# Fitting an antibody to a DUF4377 protein

A tyrosine stands out from one strand of our target, and the antibody's light chain meets it with both side chains and backbone. The target is a DUF4377 domain-containing protein from Flavobacteriaceae, and the binder is an antibody Fv.

Target sequence: MFSCEDILECIINKRPEIPDKNFAIGSIGYFYSDYLISEINNEPVDEAYDYFYEFYGDLAEGVDFYADHRTFTIEGTPQESGVFEFTIYLYVDPPVSYDEESEEYEDSLCSSSTSKDFSITIY

Starting design: VH: EVQLVQSGAEVKKPGSSVKVSCKASGGNFRKDPTSWVRQAPGQGLEWMGVIVAKFGRTNYAQKFQGRVTITADESTSTAYMELSSLRSEDTAVYYCARTDDKSYSPFVLGYWGQGTLVTVSS VL: NFMLTQPHSVSESPGKTVTISCTRSSGGKIRRVIQWYQQRPGSAPTTVIYDGSKRPSGVPDRFSGSIDSSSNSASLTISGLKTEDEADYYCQSYDFSVRLYVFGGGTKLTVL

The predicted pose of the binder on its target:
């Protein structure tokens, strides 16, 4: 059972978000490239964070993934057809901010990580 | 609440293999990662590898690559760790550990099995 | 691969406060993906701190965790020490570049 305070904290405070994405359909033998860009909800300076992705699941032979800061990219030339399911995990690390009054570093992240399920279809 | 129950202690000869089981209850066995961690007598914790049962995909620490096989059976909610070509230095307590996505990120080993002692002696 | 370094042992008297450090090797910044596990003799580890500073349900608030970017380290602080706190303590993180869980070497806490 979750509390109303936990829900409100994640609504009004900052949290990482992997966008909903319908990855493009690919075809065997044709170069495939698609991507998503994650963000920090309620955060005007998304770019100041460090972004770390983890991947569990399947991709067609010939297709791989890489990340560059906020952007997660899947690309390559698929060598097999099918529906390939996977989960992307995102961990974010806030920029260090110094609070002179408390003499401590702090942030307002509700959570540091999130995940989302996806699929890619290759004909 | 996640609970993990492991198979009983084993005594093995050098050169043989051991397969330890870890039955999970609670949580999402299919999606939540399951790790195996060992601890030799008087030593620290040593991560061996991880599986996500939904995909059957694993990742192993380099030290164990080629000797360890981690598998999962969704129908019984049971993960397995098999270590082959056993040596005396493989004598250790072997733990399974899992997260629960309601409570923890996948990078947290939030729940631990009771441990399985594997003794390798001639 | 990075390493996490802990002191081999620490000791302190009941009622006092102890801090156990966990320092990440050079070449990378310590992250909030830091967990602390308590292992009493003969028992499996249990989680006392996760995500740098959060406590699981049932863990008393005399256990606290922090990150110090300037020393590239995490710390577990236990105040109001009790004899039942005598245990081994491990920090753990995750190396995203090679997709591995990383443990510190462990710290034996003695309460005398």
């Amino acid at each position: 059972m979750f509390s109303c305070e936990d829900i409100l904290e994640c609504i009004i405070n900052k949290r990482p978000e992997i966008p909903d994405k319908n990855f493009a359909i690919g075809s065997i033998g044709y170069f495939y490239s698609d991507y998503l860009i994650s963000e920090i909800n309620n955060e005007p300076v998304d770019e100041a964070y460090d972004y770390f992705y983890e991947f569990y699941g399947d991709l067609a032979e010939g297709v791989d993934f890489y990340a560059d800061h906020r952007t997660f990219t899947i690309e390559g030339t698929p060598q097999e057809s099918g529906v390939f399911e996977f989960t992307i995990y995102l961990y974010v690390d806030p920029p260090v901010s110094y609070d002179e009054e408390s003499e401590e570093y702090e942030d307002s992240l509700c959570s540091s990580s999130t995940s989302k399920d996806f699929s890619i279809t290759i004909y | 609440e996640v609970q993990l129950v492991q198979s009983g202690a084993e005594v093995k000869k050098p050169g043989s293999s051991v397969k330890v089981s870890c039955k999970a209850s609670g949580g999402n066995f299919r999606k939540d990662p399951t790790s195996w961690v060992r601890q030799a007598p008087g030593q620290g914790l040593e991560w061996m590898g991880v599986i996500v049962a939904k995909f059957g995909r694993t990742n192993y620490a380099q030290k164990f690559q080629g000797r360890v096989t981690i598998t999962a059976d969704e129908s019984t909610s049971t993960a397995y760790m098999e270590l082959s070509s056993l040596r005396s230095e493989d004598t250790a307590v072997y733990y399974c550990a899992r997260t629960d996505d309601k409570s923890y990120s996948p990078f947290v080993l939030g729940y631990w099995g009771q441990g399985t002692l594997v003794t390798v002696s001639s | 691969n990075f390493m996490l370094t802990q002191p081999h042992s620490v000791s302190e008297s009941p009622g006092k406060t102890v801090t156990i450090s966990c320092t990440r090797s050079s070449g990378g910044k310590i992250r909030r993906v830091i967990q602390w596990y308590q292992q009493r003799p003969g028992s499996a580890p249990t989680t006392v701190i996760y995500d740098g500073s959060k406590r699981p349900s049932g863990v008393p608030d005399r256990f606290s965790g922090s990150i110090d970017s300037s020393s590239n380290s995490a710390s577990l602080t236990i105040s109001g020490l009790k004899t039942e706190d005598e245990a081994d303590y491990y920090c753990q993180s995750y190396d995203f570049s090679v997709r591995l869980y990383v443990f510190g070497g462990g710290t034996k806490l003695t309460v005398l």

That tyrosine is target Tyr91, on a surface that mixes aromatic rings with acidic side chains. Binder residues are marked HC for heavy chain or LC for light chain, and numbered sequentially along each. All structures and binding effects here come from a computer model's assessment of the interface, not from measurement.

## Step 1: HC position 55

How would changing HC phenylalanine 55 to tyrosine alter the binder's engagement with the target?

Prediction: It strengthens engagement. In CDR-H2, HC Phe55 lies against target Tyr56, Gly57, Glu85 and Phe86. Tyrosine keeps that packing, extends it to target Thr87, and adds hydrogen bonds to Thr87 and to the backbone of Phe86 and Thr87. Elsewhere, LC Arg32 gains a backbone hydrogen bond to target Asp93.

The likely benefit is a hydroxyl that finds polar partners while the ring stays seated. This variant becomes the working design.

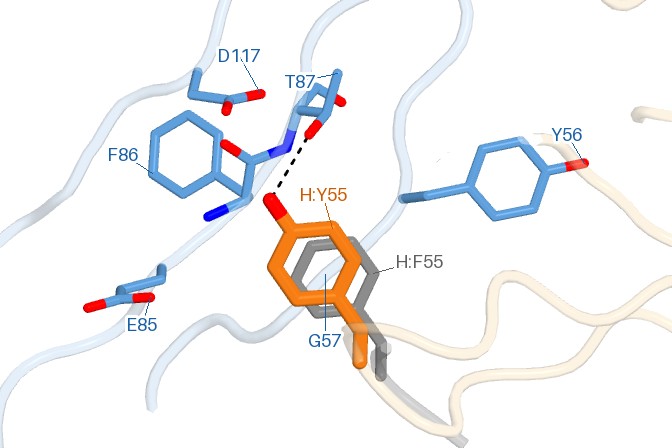
HC phenylalanine 55 to tyrosine near target Tyr56, Gly57, Glu85, Phe86 and Thr87, with the old side chain gray, the new one orange and the target blue. Only one of the repeated predictions is pictured each time, with dashes for its possible hydrogen bonds; some don't hold up in repeat predictions, and the text doesn't count them.

## Step 2: LC position 33

Is changing LC valine 33 to asparagine likely to hurt the interaction?

Prediction: No, it should help. Both versions of this CDR-L1 residue rest against target Tyr91 and make a backbone hydrogen bond to it. Neighboring LC Arg32 actually loses its own backbone bond to that tyrosine, so the contacts do not explain the gain. LC Asn33 joins the working design.

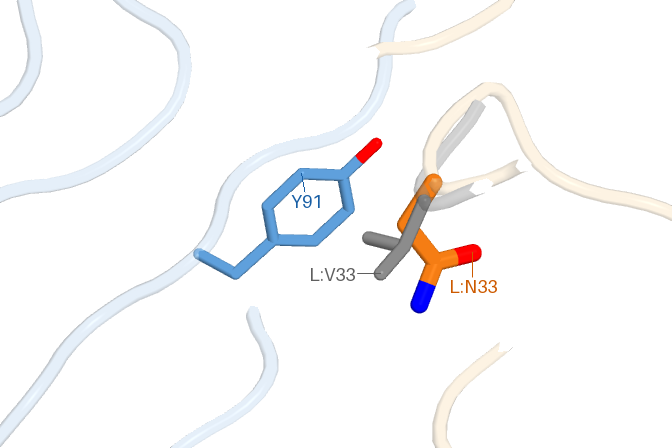
LC valine 33 to asparagine beside target Tyr91.

## Step 3: LC position 96

If we change LC phenylalanine 96 to methionine, does the binder hold the target any differently?

Prediction: Yes, it holds far less well. LC Phe96, in CDR-L3, nestles against target Phe52 and Tyr91. With methionine, the model cannot place the binder reliably, so we have no new contacts to read. Methionine is hydrophobic but flexible, and may be a poor substitute for a flat ring among other rings. We keep phenylalanine.

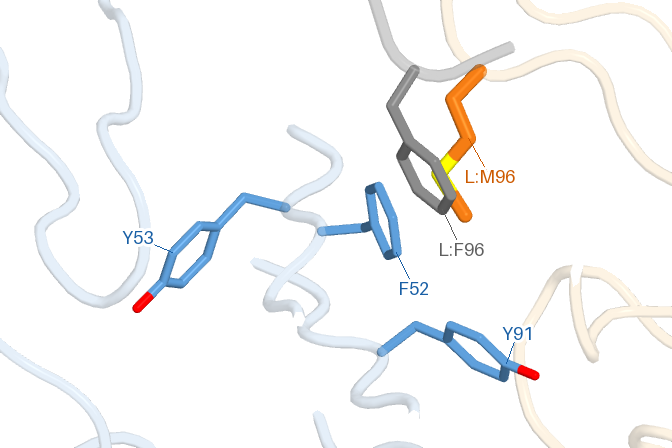
LC phenylalanine 96 to methionine with target Phe52, Tyr53 and Tyr91.

## Step 4: LC positions 96 and 99

What happens to engagement if we change LC phenylalanine 96 to glutamate and LC arginine 99 to isoleucine?

Prediction: It weakens greatly. In the working design, LC Phe96 meets the target's aromatic patch, while LC Arg99, also in CDR-L3, forms a salt bridge with target Glu54 and a hydrogen bond to the backbone of target Phe55. The variant yields no trustworthy bound arrangement.

Glutamate would bring negative charge to an already acidic surface, and isoleucine's side chain can make neither of arginine's polar contacts. Either edit could be responsible, and neither is kept.

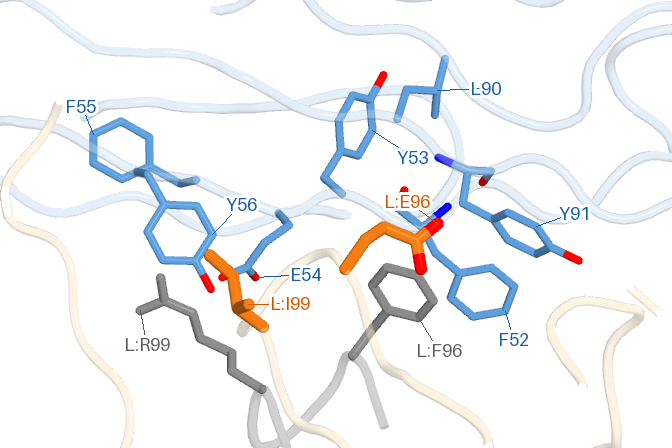
LC phenylalanine 96 to glutamate and arginine 99 to isoleucine, laid onto the earlier design's pose near target Phe52, Glu54, Phe55 and Tyr91.

## Step 5: HC position 52

Would you expect changing HC valine 52 to glutamate to hurt the interaction?

Prediction: Yes, it likely hurts a great deal. HC Val52 in CDR-H2 touches target Tyr56, and so does glutamate. However, HC Tyr55 loses its packing and backbone hydrogen bond with target Thr87, and HC Lys31 loses a backbone bond to target Tyr89. LC Lys29 gains contact with target Val96, and LC Arg32 regains its bond to target Tyr91.

A charge pressed against a ring, near the target's own acids, plausibly unsettles the neighboring HC contacts. Valine stays.

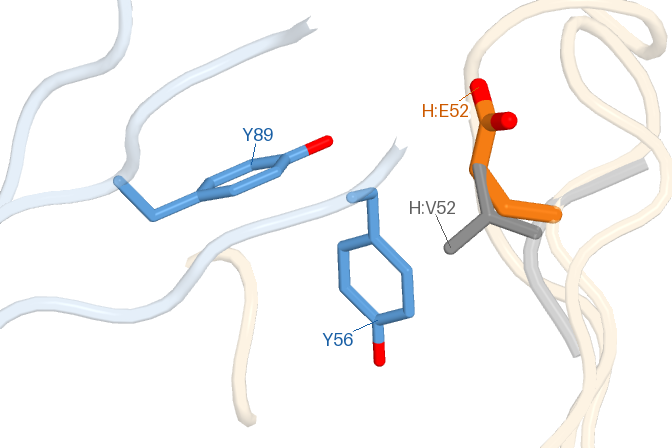
HC valine 52 to glutamate with target Tyr56 and Tyr89.

## Step 6: LC positions 31 and 99

If we change LC arginine 31 to methionine and LC arginine 99 to leucine, does the binder's hold change?

Prediction: Yes, it loses much of its hold. LC Arg31 in CDR-L1 forms salt bridges with target Asp50 and Asp93, whereas methionine only leans on target Phe52, Tyr91 and Asp93. LC Leu99 still touches target Glu54, but without the salt bridge or the bond to the target's Phe55 backbone. Among the shifts elsewhere, LC Arg32 pairs with target Asp107, and HC Tyr55 loses its bond to the target's Phe86 backbone.

Packing seems unable to replace charge pairing, though we cannot divide the blame between the edits. Both arginines remain.

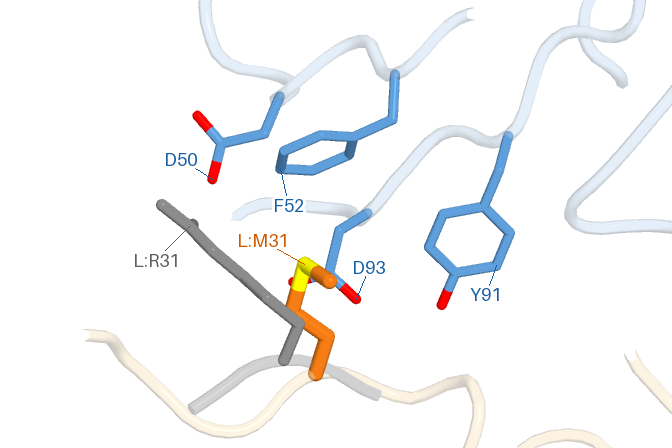
LC arginine 31 to methionine with target Asp50, Phe52, Tyr91 and Asp93.

## Step 7: HC positions 55 and 57

How would changing HC tyrosine 55 to lysine and HC arginine 57 to asparagine affect engagement?

Prediction: It weakens engagement sharply. HC Lys55 keeps contact with target Gly57 but gives up the ring's packing on Tyr56 and Glu85 through Thr87, along with its hydrogen bonds. It takes over the salt bridge to target Asp58 from HC Arg57, whose replacement still bonds to the target's Gly57 backbone. HC Lys54 also loses its salt bridge to target Asp117.

The missing ring is a plausible cause, but this pair does not isolate it. The working design stands.

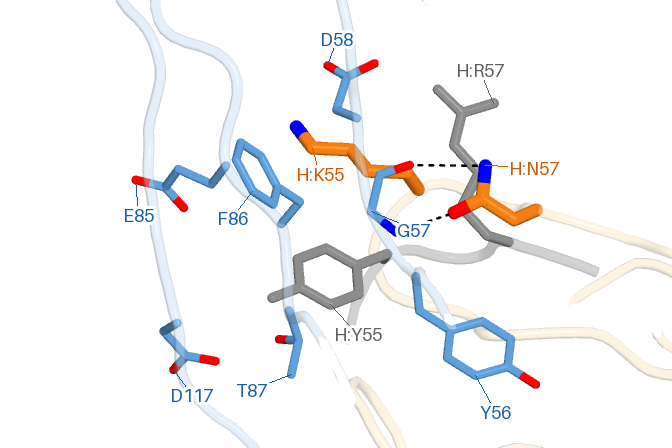
HC tyrosine 55 to lysine and arginine 57 to asparagine with target Tyr56, Gly57, Asp58, Thr87 and Asp117.

## Step 8: LC position 96

Is the interaction likely to suffer if we change LC phenylalanine 96 to glycine?

Prediction: Yes, severely. Glycine has no side chain to offer target Phe52 and Tyr91, and it may also loosen the loop. No dependable complex emerges in which to check either idea, and the edit is dropped.

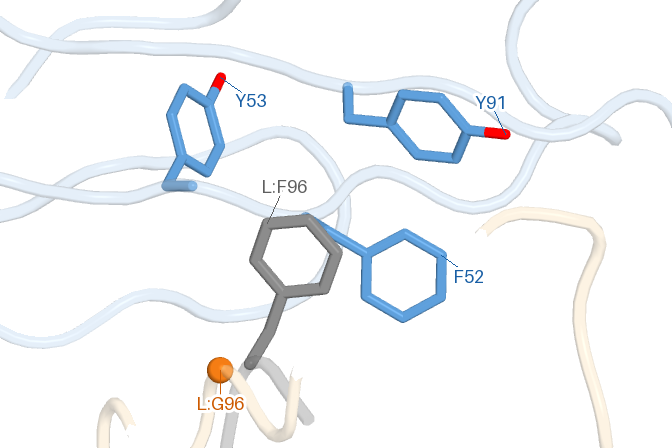
LC phenylalanine 96 to glycine with target Phe52, Tyr53 and Tyr91.

## Step 9: LC position 96

Suppose we change LC phenylalanine 96 to valine: does the binder hold on differently?

Prediction: Yes, its hold is far weaker. The binder's placement is again too uncertain to show contacts. Valine is probably too short to cover target Phe52 and Tyr91 as the ring does. Since the longer methionine also fares badly, aromatic shape seems to matter beyond hydrophobicity. LC Phe96 stays.

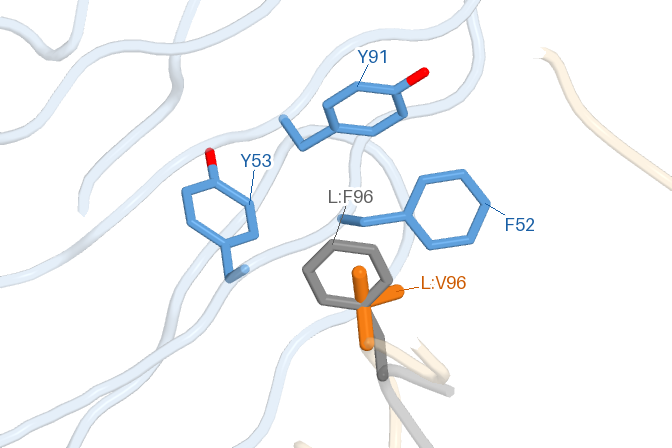
LC phenylalanine 96 to valine, laid onto the earlier design's pose beside target Phe52, Tyr53 and Tyr91.

## Step 10: HC positions 33 and 104

How would engagement respond to changing HC proline 33 to phenylalanine and HC tyrosine 104 to glycine?

Prediction: It strengthens. Neither original residue touches the target consistently. Now HC Phe33 in CDR-H1 sits against target Tyr56 and Tyr89, while HC Gly104 in CDR-H3 just grazes target Ser113 and Thr114. LC Lys54 gains a hydrogen bond to the backbone of target Leu109, and HC Lys31 loses its backbone bond to target Tyr89.

The new ring may fill unused aromatic surface, and glycine may let its loop settle, but neither edit is tested alone. Both enter the working design.

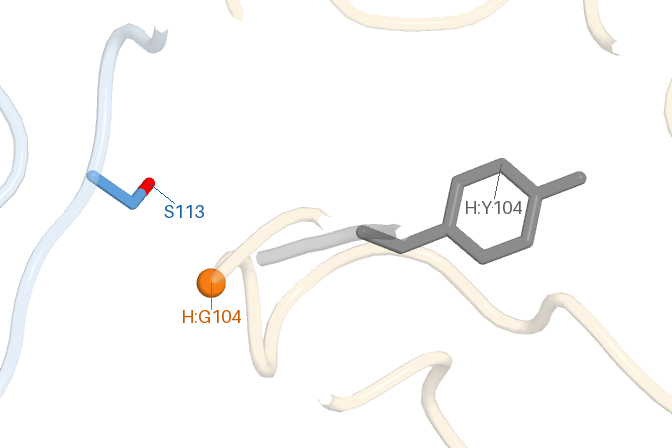
HC tyrosine 104 to glycine near target Ser113, with the old binder laid onto the new pose.

## Step 11: HC position 110 and LC position 29

Would changing HC glycine 110 to alanine and LC lysine 29 to arginine hurt the interaction?

Prediction: No, it probably stays about the same. HC position 110, in CDR-H3, makes no lasting target contact with either residue. In CDR-L1, LC Arg29 keeps lysine's contact with target Val96, adding salt bridges to target Asp50 and Asp93 and a hydrogen bond to the target's Pro94 backbone. These bring no clear predicted gain, and neither edit is carried forward.

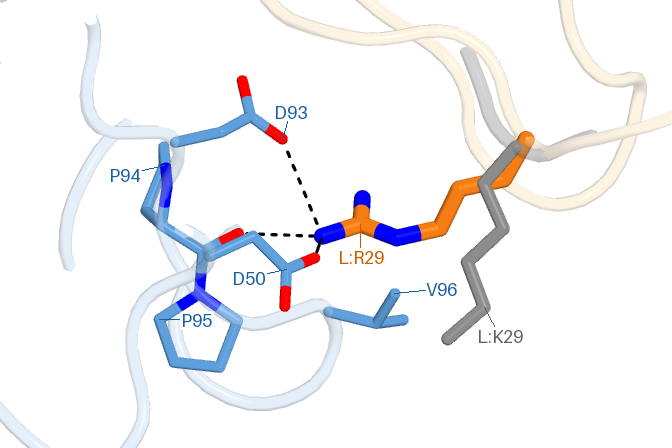
LC lysine 29 to arginine with target Asp50, Asp93, Pro94 and Val96.

## Step 12: HC position 110

If we change only HC glycine 110 to alanine, is the hold any different?

Prediction: Not really; it is much as before. This time alanine reaches target Phe2, where glycine has no regular partner, while LC Lys54 loses its bond to target Leu109. The two small changes may offset each other. We retain glycine.

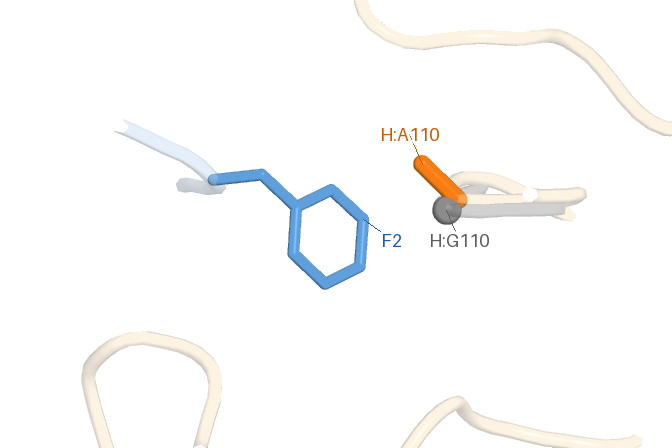
HC glycine 110 to alanine beside target Phe2.

## Step 13: LC position 29

How would changing LC lysine 29 to arginine, by itself, alter engagement?

Prediction: It leaves engagement essentially unchanged. Arginine again keeps target Val96, bonds to the Pro94 backbone and pairs with Asp50 and Asp93. LC Arg31 already engages both acids, so another positive partner may add little. The working design keeps lysine.

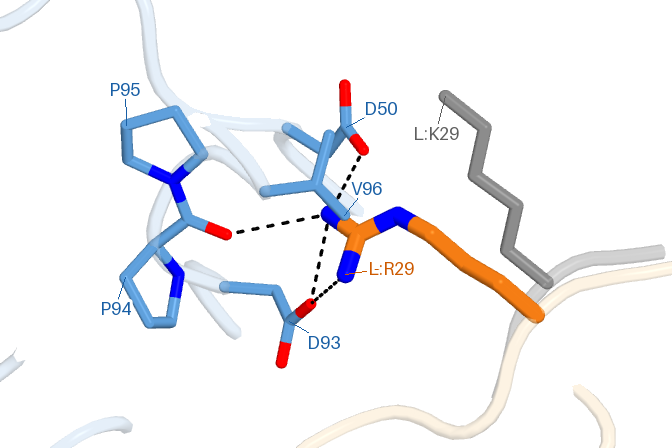
LC lysine 29 to arginine near target Asp50, Asp93, Pro94, Pro95 and Val96.

## Step 14: HC position 103

Is changing HC serine 103 to leucine likely to harm the interaction?

Prediction: No, it should stay roughly the same. HC Ser103 in CDR-H3 only brushes target Ser111, and leucine finds no stable partner, although HC Asn59 gains a hydrogen bond to target Tyr56. The edited position appears peripheral, and serine remains.

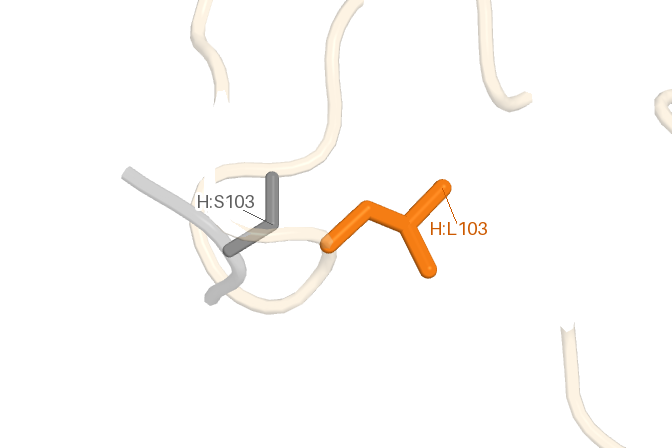
HC serine 103 to leucine, with no target residue close enough to draw.

## Step 15: HC position 31

If we change HC lysine 31 to arginine, does the binder hold on any differently?

Prediction: Not appreciably. Either side chain reaches from CDR-H1 to form a salt bridge with target Asp117, suggesting that both ways of presenting the charge serve. We keep lysine.

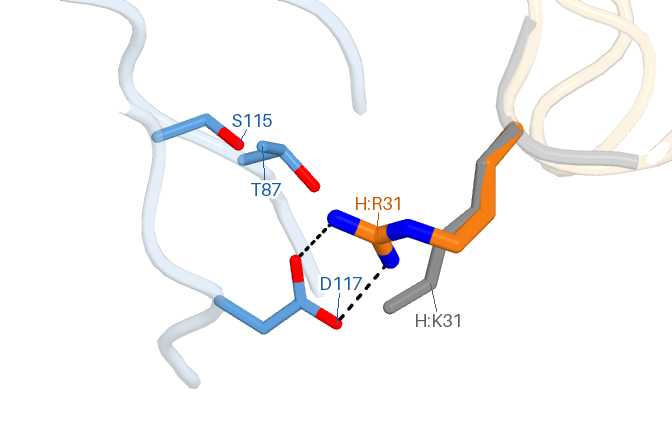
HC lysine 31 to arginine with target Thr87, Ser115 and Asp117.

## What this target asks of a binder

The best design overall comes from step 10, and its predicted binding is far better than the starting design's, with a confidently modelled interface. It carries HC Phe33, HC Tyr55, HC Gly104 and LC Asn33.

Final design: VH: EVQLVQSGAEVKKPGSSVKVSCKASGGNFRKDFTSWVRQAPGQGLEWMGVIVAKYGRTNYAQKFQGRVTITADESTSTAYMELSSLRSEDTAVYYCARTDDKSGSPFVLGYWGQGTLVTVSS VL: NFMLTQPHSVSESPGKTVTISCTRSSGGKIRRNIQWYQQRPGSAPTTVIYDGSKRPSGVPDRFSGSIDSSSNSASLTISGLKTEDEADYYCQSYDFSVRLYVFGGGTKLTVL

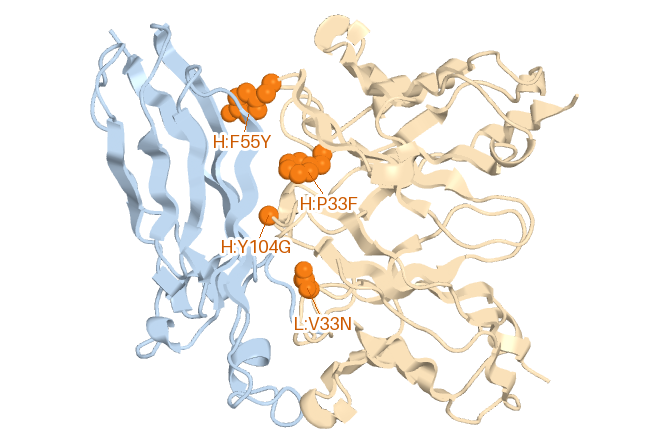
The whole final complex, with the target pale blue, the binder pale orange and side chains that differ from the start as orange spheres.

The predictions favor rings against the target's rings: LC Phe96 on target Phe52 and Tyr91, and HC Tyr55 beside target Tyr56, with hydrogen bonds to target Phe86 and Thr87. They also favor HC Phe33 on target Tyr56 and Tyr89 when paired with HC Gly104, and, for less obvious reasons, LC Asn33.

Around these rings, the favored design answers acids with positive charges. LC Arg31 meets target Asp50 and Asp93, LC Arg99 meets target Glu54, HC Arg57 meets target Asp58, and HC Lys31 and Lys54 meet target Asp117. Extra bridges from LC position 29 bring no clear computed benefit.

The predictions argue against removing the ring at LC 96, putting an acid in place of the small, nonpolar HC Val52, trading LC Arg31 and Arg99 together for hydrophobic residues, or giving up HC Tyr55 and Arg57 together.